Engineer: The target is a STAS domain-containing protein from an unclassified Helicobacter, possibly one domain of a longer chain. Its sequence is: MAHIEISQTPKNEPFIRCVGKVKTDDEFLEFKEKIRPTIQALKNTNGDKTIFIFLIDSYPISLPMIGYLLKLKENDGLDLKLYTNSIKLFGFFQTLELNEKIEISIKNL

Engineer: The binder is a nanobody, and the starting design is: QVQLQESGGGLVQAGGSLRLSCAASGNIDDLYFMGWYRQAPGKEREFVAAILSKRLTVYADSVKGRFTISRDNAKNTVYLQMNSLKPEDTAVYYCASDVGTYWGQGTQVTVSS

The two are predicted to dock like this:
Amino acid sequence: MAHIEISQTPKNEPFIRCVGKVKTDDEFLEFKEKIRPTIQALKNTNGDKTIFIFLIDSYPISLPMIGYLLKLKENDGLDLKLYTNSIKLFGFFQTLELNEKIEISIKNL
Amino acid sequence: QVQLQESGGGLVQAGGSLRLSCAASGNIDDLYFMGWYRQAPGKEREFVAAILSKRLTVYADSVKGRFTISRDNAKNTVYLQMNSLKPEDTAVYYCASDVGTYWGQGTQVTVSS
């Protein structure tokens, strides 16, 4: 199961670290439930809706997880920024052209 | 809760075509994953195709170029157009939505040689 840490940037923007794979349906549901309060609070703000998710060693990743990330950006109107340290995950996102829809960057720990 | 109902299966000769439908109902405001899986007798269920969010499509290698997934948002229905069917495509096809939590009952596709 992936380990999920929630913190804030110096600008008080939510910063979510997801360490490990989110491969199974149960793993994804746990991720979704863990970050739900942060997502709901951000959706209710009247201002900046920036949120960072850092996917650390998170390859492979489930398709429902990717769908959920797209929903956060496209349906919920969040300014979602993805980071990953995994070149494999970044490459997989590019084969899906996900980088055309969500800002995605490679970051080292 | 989301209810999923598959339809459109049947018997077809190799090289033929079928169009499967998956109608979603219930609390459907925010479906971010809809996909098709299939299971042949004695085999594990395998991924076929998915539509992520509203239009990002993903296919298993075995069906690329032959199958097309699409979504009619007005009808909350996802379609799987299956062309150039082969006997190895014979399976029960299942629709799944959101993390695979909601599954339909399945529709049989049989491709005769």

Engineer: How does it sit?

Analyst: Numbering is sequential along each chain, not an antibody scheme. In the modelled complex, the nanobody lies across a mostly helical face of the target. From CDR1, binder Tyr32 packs on target Phe28, Gly67, Tyr68 and Lys71 and hydrogen-bonds to Lys32, while Phe33 meets target Leu63 and Pro64. From CDR2, Leu52, Leu56 and Val58 cover a greasy strip including target Leu63, Ile66, Leu70 and Leu96. CDR3 contributes Val99, against target Asp25, Phe28, Leu29 and Pro64. Structures and binding effects here are all computed, not measured: each verdict rests on how a structure prediction model scored the interface. Whether any of these designs really binds is unknown.

Engineer: Take a variant with two CDR2 substitutions, serine 53 to threonine and leucine 56 to tyrosine. Ser53 packs on target Leu70 and hydrogen-bonds to Glu74; Leu56 packs on target Leu70 and Leu96. Does the pair strengthen how the binder holds onto the target?

Analyst: No, predicted binding gets much weaker, and the starting design remains the running best. The model settles on no reliable placement, so there are no new contacts to interpret. Both side chains grow, and a likely problem is fitting the extra bulk near Leu70, though the pair doesn't show which substitution matters more.

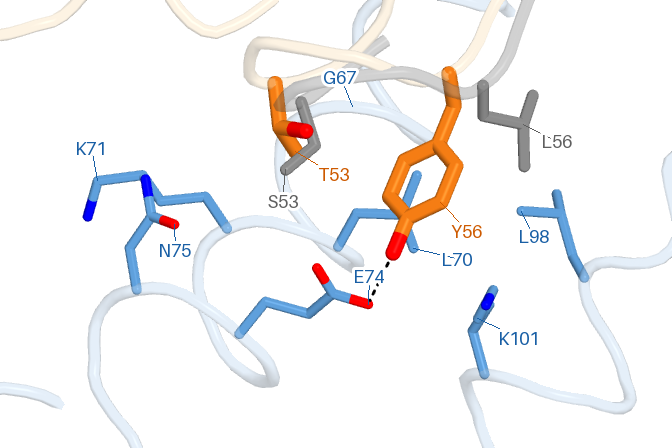
Close-up of leucine 56 to tyrosine and serine 53 to threonine, with the old side chains gray, the new ones orange and target residues, including Leu70, Glu74 and Leu98, blue. Only one of the repeated predictions is pictured each time, with dashes for its possible hydrogen bonds; only those that persist from model to model count as bonds in the text.

Engineer: Explain what valine 58 to threonine does to the binding of the binder. Val58 packs on target Leu63 and Leu96.

Analyst: It leaves predicted binding about unchanged, so the running best stays. Thr58 keeps both contacts, probably because it is close to valine in size. Binder Arg55 also gains a salt bridge with target Glu74 and packs on Lys101, without a clear overall benefit.

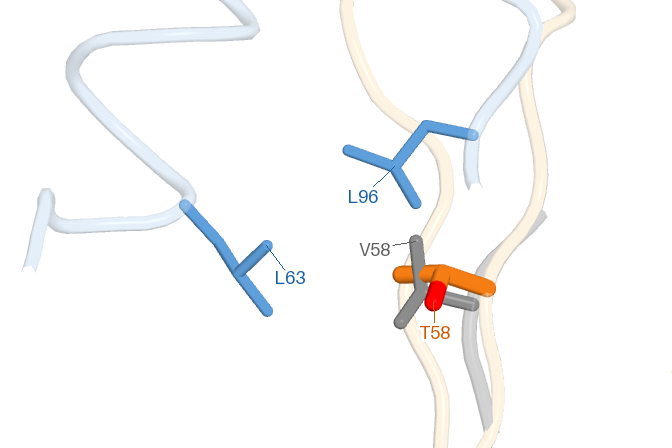
Close-up of valine 58 to threonine, with target Leu63 and Leu96.

Engineer: Characterise the effect of phenylalanine 33 to tryptophan together with valine 99 to tryptophan. Phe33 rests on target Leu63 and Pro64, and Val99 on Asp25, Phe28, Leu29 and Pro64.

Analyst: Unfavourable: predicted binding suffers badly, and the variant is dropped. The model can't place it with confidence, so its contacts can't be read. Two large indole rings may be too much for surfaces that meet near Pro64, but the substitutions aren't separated.

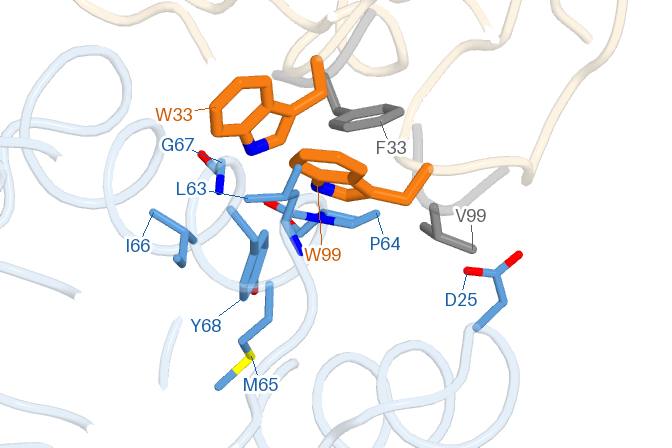
Close-up of valine 99 to tryptophan and phenylalanine 33 to tryptophan, laid onto the earlier design's pose, with target residues including Asp25, Leu63 and Pro64.

Engineer: Summarise the binding consequence of tyrosine 32 to arginine with leucine 52 to glycine. Tyr32 packs on target Phe28, Gly67, Tyr68 and Lys71 and hydrogen-bonds to Lys32; Leu52 packs on Leu63 and Ile66.

Analyst: Sharply reduced binding, by the model's estimate, and the running best is unchanged. Again there is no dependable pose. The pair replaces an aromatic ring with a positive charge near target Lys32 and Lys71, and removes a greasy side chain entirely. Either change could plausibly hurt.

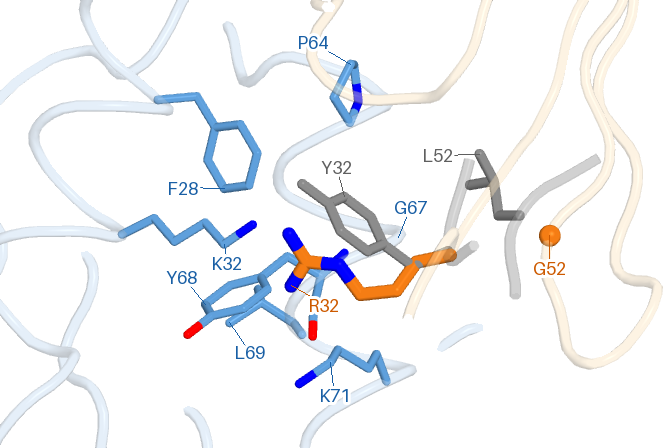
Close-up of tyrosine 32 to arginine and leucine 52 to glycine, laid onto the earlier design's pose, with target residues including Phe28, Lys32, Tyr68 and Lys71.

Engineer: Say we engineer phenylalanine 33 to tyrosine and serine 53 to glycine into the binder. Phe33 sits on target Leu63 and Pro64; Ser53 packs on Leu70 and hydrogen-bonds to Glu74. Gain, loss, or no real change in binding?

Analyst: A predicted gain, and this variant becomes the running best. Tyr33 keeps its contacts with target Leu63 and Pro64. Gly53 has only marginal contact with Gly67, Leu70 and Glu74, but the backbone of neighbouring Lys54 now hydrogen-bonds to Glu74. Asp30 loses its packing on Lys71. Glycine's small size may let the loop settle closer, though the credit can't be divided between the two substitutions.

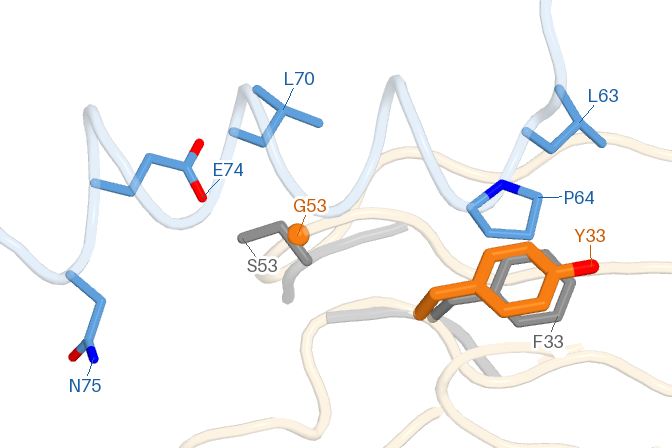
Close-up of serine 53 to glycine and phenylalanine 33 to tyrosine, with target residues including Leu63, Pro64, Leu70 and Glu74.

Engineer: Does arginine 55 to aspartate strengthen the hold on the target? Arg55 makes no steady contact.

Analyst: Yes, predicted binding improves, and the substitution is carried forward. Asp55 forms a salt bridge with target Lys101, and Val99 now also packs on Phe28. The likely reason is charge: aspartate is opposite in sign to Lys101, where arginine was alike. That seems to outweigh the cost of sitting near target Glu74, which is also negative. As the only substitution here, it earns the credit itself.

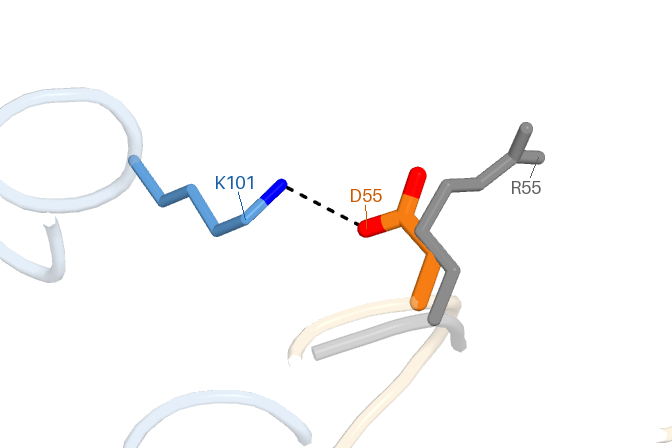
Close-up of arginine 55 to aspartate, with target Lys101.

Engineer: Explain what tyrosine 33 to arginine plus glycine 53 to leucine does to binding. Tyr33 packs on target Leu63 and Pro64, and Gly53 lightly touches Gly67, Leu70 and Glu74.

Analyst: It impairs predicted binding severely, so the running best stands. Leu53 gains packing on target Leu70, Lys71, Glu74 and Asn75, but Arg33 keeps only a faint contact with Pro64, and the Lys54 backbone hydrogen bond to Glu74 disappears. More contact at position 53 evidently doesn't compensate. A side chain there may push the loop away from Glu74.

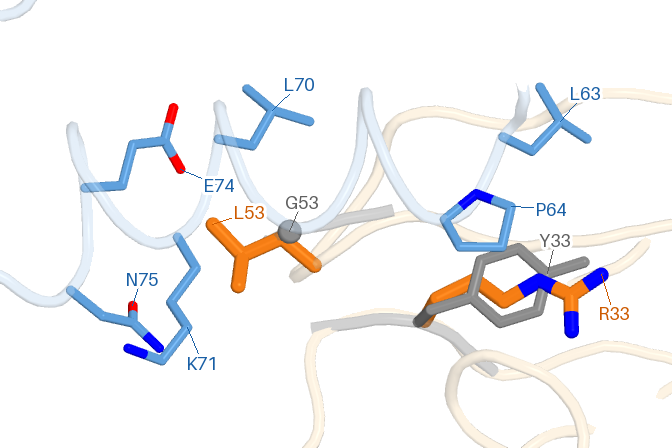
Close-up of glycine 53 to leucine and tyrosine 33 to arginine, with target residues including Leu63, Pro64, Leu70 and Glu74.

Engineer: Characterise the effect of tyrosine 33 to valine with valine 58 to tryptophan. Tyr33 packs on target Leu63 and Pro64, Val58 on Leu63 and Leu96.

Analyst: Unfavourable: a large predicted loss, and the variant is set aside. Val33 only grazes target Leu63, Pro64 and Gly67. Trp58 packs on Phe92 and Leu96 but leaves Leu63. Tyr32 moves too, giving up Phe28, Lys32 and Tyr68 for Leu70 and Asn75. The bulk of tryptophan may be what displaces the binder, though the smaller Val33 could contribute.

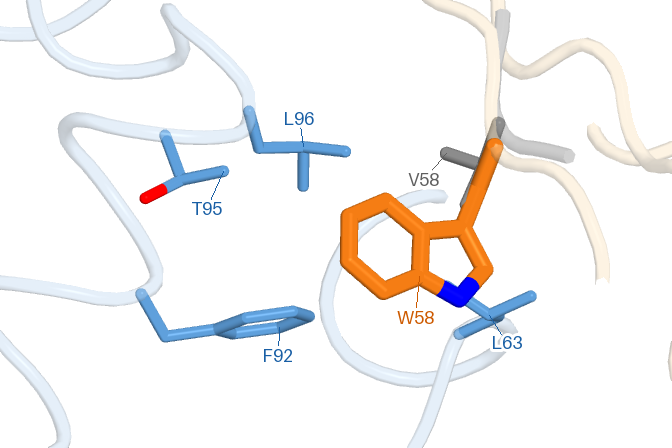
Close-up of valine 58 to tryptophan, with target Leu63, Phe92, Thr95 and Leu96.

Engineer: Summarise the consequence of lysine 54 to arginine. Lys54 packs on target Glu74, and its backbone hydrogen-bonds to the same residue.

Analyst: Essentially unaltered binding, as predicted, with no change of running best. Arg54 keeps both interactions, and its side chain adds a hydrogen bond to the backbone of Glu74. The positive charge is conserved, which probably explains the small effect.

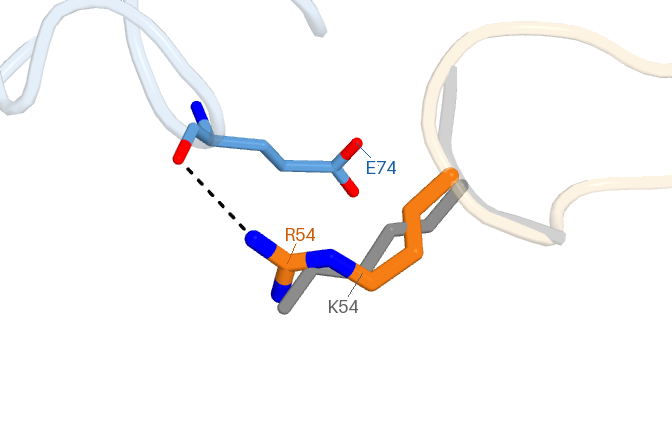
Close-up of lysine 54 to arginine, with target Glu74.

Engineer: Say we engineer tyrosine 32 to threonine and leucine 52 to phenylalanine. Tyr32 has its packing on target Phe28, Gly67, Tyr68 and Lys71 and its hydrogen bond to Lys32; Leu52 packs on Leu63, Ile66 and Gly67. Gain, loss, or no real change?

Analyst: A large predicted loss, so neither substitution is kept. No trustworthy pose emerges. Threonine is too small to replace the broad ring of Tyr32, a plausible cause, but the swap at Leu52 may matter as well.

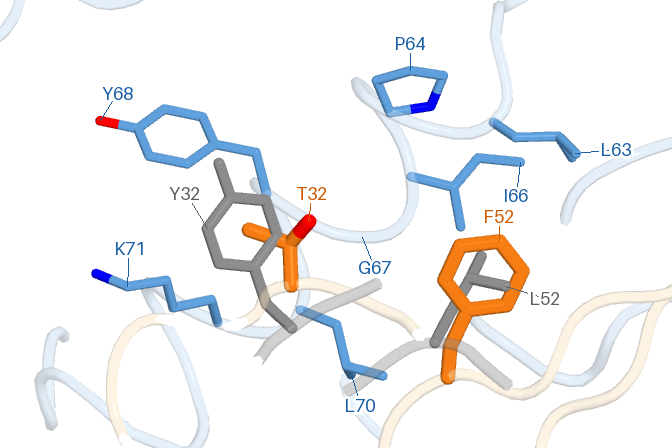
Close-up of tyrosine 32 to threonine and leucine 52 to phenylalanine, with target residues including Leu63, Ile66, Gly67 and Tyr68.

Engineer: Does tyrosine 33 to isoleucine with leucine 56 to arginine help the binder hold on? Tyr33 packs on target Leu63 and Pro64; Leu56 packs on Leu70, Leu98 and Lys101.

Analyst: No, predicted binding becomes much weaker, and the running best holds. The whole pose shifts. Arg56 finds a salt bridge with target Glu97 and hydrogen bonds to the backbone of Leu96 and Glu97, but Ile33 keeps only Leu63, and Tyr32 loses Phe28, Lys32 and Tyr68. A charged side chain probably suits the greasy patch around Leu70 poorly, even with a new salt bridge.

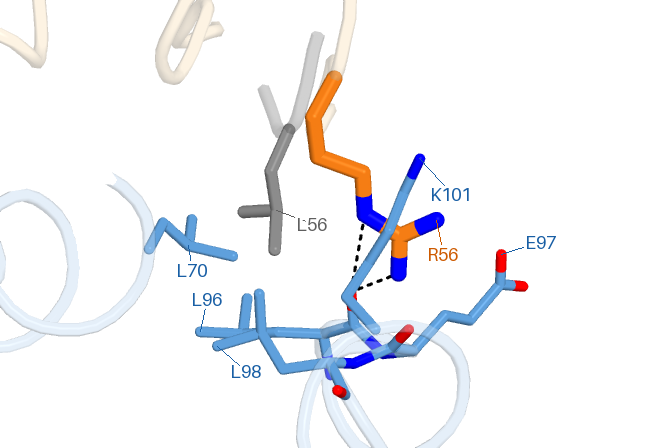
Close-up of leucine 56 to arginine, with target residues Leu70, Leu96, Glu97, Leu98 and Lys101.

Engineer: Explain what leucine 31 to phenylalanine does. Leu31 has no steady target contact.

Analyst: It leaves predicted binding about where it was, and the running best is retained. Phe31 makes no steady contact either, which fits the lack of effect.

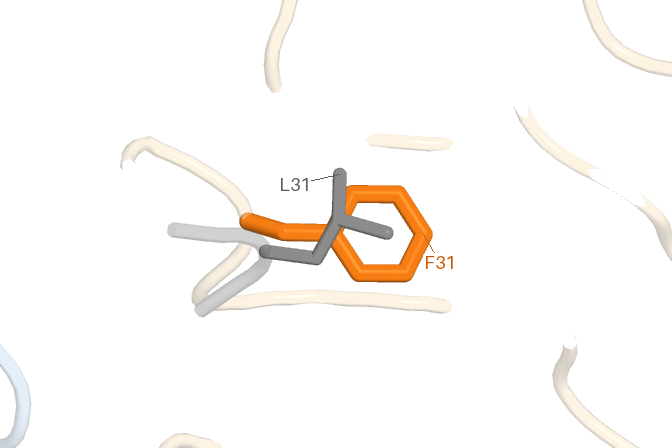
Close-up of leucine 31 to phenylalanine, with no target residue close enough to be drawn.

Engineer: Characterise tyrosine 32 to phenylalanine combined with tyrosine 33 to leucine. Tyr32 packs on target Phe28, Gly67, Tyr68 and Lys71 and hydrogen-bonds to Lys32; Tyr33 packs on Leu63 and Pro64.

Analyst: Neutral: predicted binding is about the same, and the running best stays. Phe32 loses the hydrogen bond to target Lys32 but keeps all the packing and adds Pro64. Leu33 still covers Leu63 and Pro64. Asp30 regains Lys71, while Val58 loses Leu96. Preserved greasy contact probably explains the tolerance.

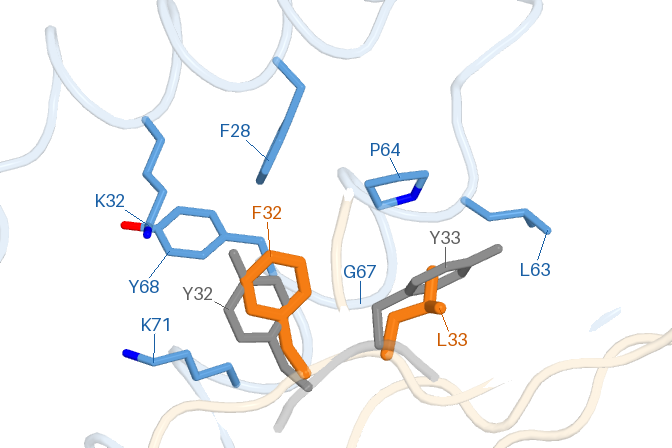
Close-up of tyrosine 32 to phenylalanine and tyrosine 33 to leucine, with target residues including Phe28, Lys32, Leu63 and Pro64.

Engineer: Summarise the consequence of lysine 54 to asparagine with leucine 56 to tyrosine. Lys54 packs on and backbone-bonds to target Glu74; Leu56 packs on Leu70, Leu98 and Lys101.

Analyst: Strongly reduced binding, according to the prediction, and the variant is rejected. The pose shifts again. Asn54 and Tyr56 instead hydrogen-bond to the target backbone, at Leu96 and Thr95 respectively, and Tyr32 trades Phe28, Lys32 and Tyr68 for Glu74 and Asn75. The larger, more polar Tyr56 may be a poor match for the Leu70 patch, but Asn54 could share the blame.

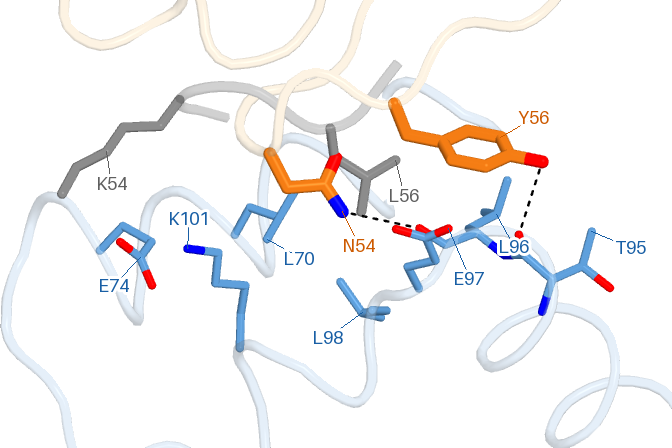
Close-up of leucine 56 to tyrosine and lysine 54 to asparagine, with target residues including Leu70, Glu74, Thr95 and Leu96.

Engineer: Say we engineer aspartate 98 to asparagine and glycine 100 to leucine into CDR3. Asp98 has no steady contact, and Gly100 just grazes target Asp25. Gain, loss, or no real change?

Analyst: A predicted gain, and this variant becomes the running best. Leu100 packs on target Pro64, and its backbone hydrogen-bonds to Asp25. Thr101 also packs on Asp25 and bonds to it through its backbone. Asn98 makes slight contact with Phe28 and Pro64, Asp30 packs on Lys71, and Val58 loses Leu63. The greasy side chain added at position 100 is a likely contributor, but the pair isn't separated.

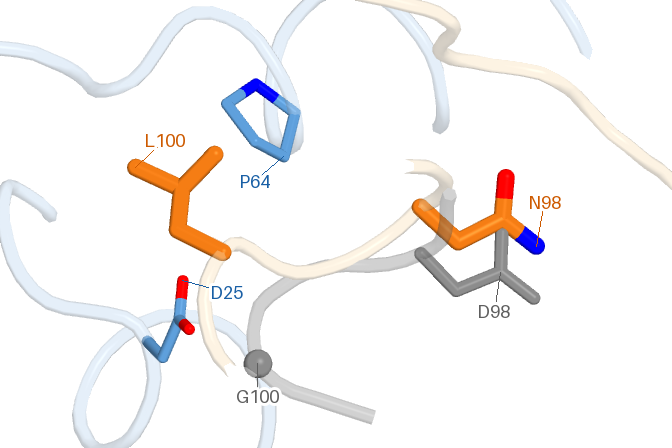
Close-up of glycine 100 to leucine and aspartate 98 to asparagine, with target Asp25 and Pro64.

Engineer: Does leucine 52 to tryptophan with lysine 54 to histidine strengthen the grip? Leu52 packs on target Leu63, Ile66 and Gly67, and the Lys54 backbone hydrogen-bonds to Glu74.

Analyst: No, predicted binding falls a long way, and the running best is kept. The model finds no confident placement. Tryptophan is much larger than leucine and may not fit against Leu63 and Ile66, though the histidine isn't ruled out as a cause.

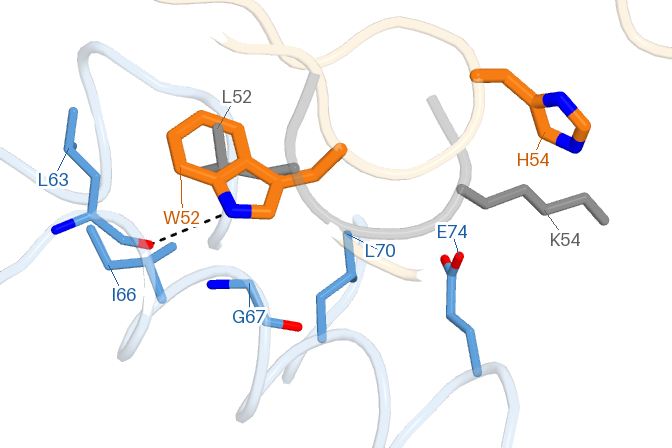
Close-up of leucine 52 to tryptophan and lysine 54 to histidine, with target residues including Leu63, Ile66, Gly67 and Glu74.

Engineer: Explain what tyrosine 32 to methionine and leucine 56 to asparagine do together. Tyr32 packs on target Phe28, Gly67, Tyr68 and Lys71 and hydrogen-bonds to Lys32; Leu56 packs on Leu70, Leu98 and Lys101.

Analyst: They impair predicted binding greatly, and the running best is unchanged. No reliable pose results. Methionine lacks an aromatic ring and asparagine puts a polar group among leucines, so either may contribute.

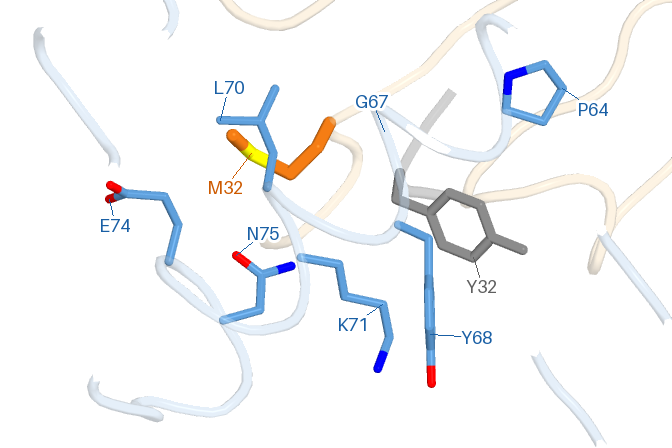
Close-up of tyrosine 32 to methionine, with target residues including Gly67, Tyr68, Leu70 and Lys71.

Engineer: Which design is best overall?

Analyst: The one that gained asparagine 98 and leucine 100, which also carries tyrosine 33, glycine 53 and aspartate 55. It is predicted to bind far better than the start, with a confidently modelled interface. Its sequence is: QVQLQESGGGLVQAGGSLRLSCAASGNIDDLYYMGWYRQAPGKEREFVAAILGKDLTVYADSVKGRFTISRDNAKNTVYLQMNSLKPEDTAVYYCASNVLTYWGQGTQVTVSS

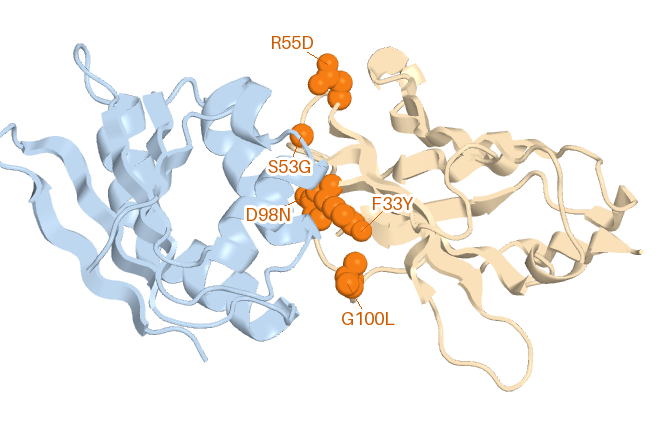
The whole final complex, with the target pale blue, the binder pale orange and the side chains that differ from the start shown as orange spheres.

Engineer: So what does this target want from a binder?

Analyst: The predictions favor a greasy core with charges placed at its edge. At binder position 32 they favor an aromatic ring against target Phe28 and Tyr68: phenylalanine is tolerated alongside leucine 33, while every variant with arginine, threonine or methionine there does badly. Position 33 suits tyrosine, or leucine in that same pair, covering target Leu63 and Pro64. Leucine is the safest choice at 52 and 56, since every variant replacing either one fares far worse, though always with a second substitution. Position 58 takes a small side chain, valine or threonine.

At the edge, aspartate 55 has the clearest support, because it is tested alone and pairs with target Lys101. Position 54 accepts lysine or arginine beside target Glu74. Glycine 53 appears in the better designs, and leucine 100 adds cover on Pro64, but both arrive with partners, so their separate worth is uncertain. What the predictions advise against is bulk forced into the core, charged or polar groups facing target Leu70, and trading the Tyr32 contacts for new ones elsewhere: even added salt bridges or hydrogen bonds don't rescue the variants that do so.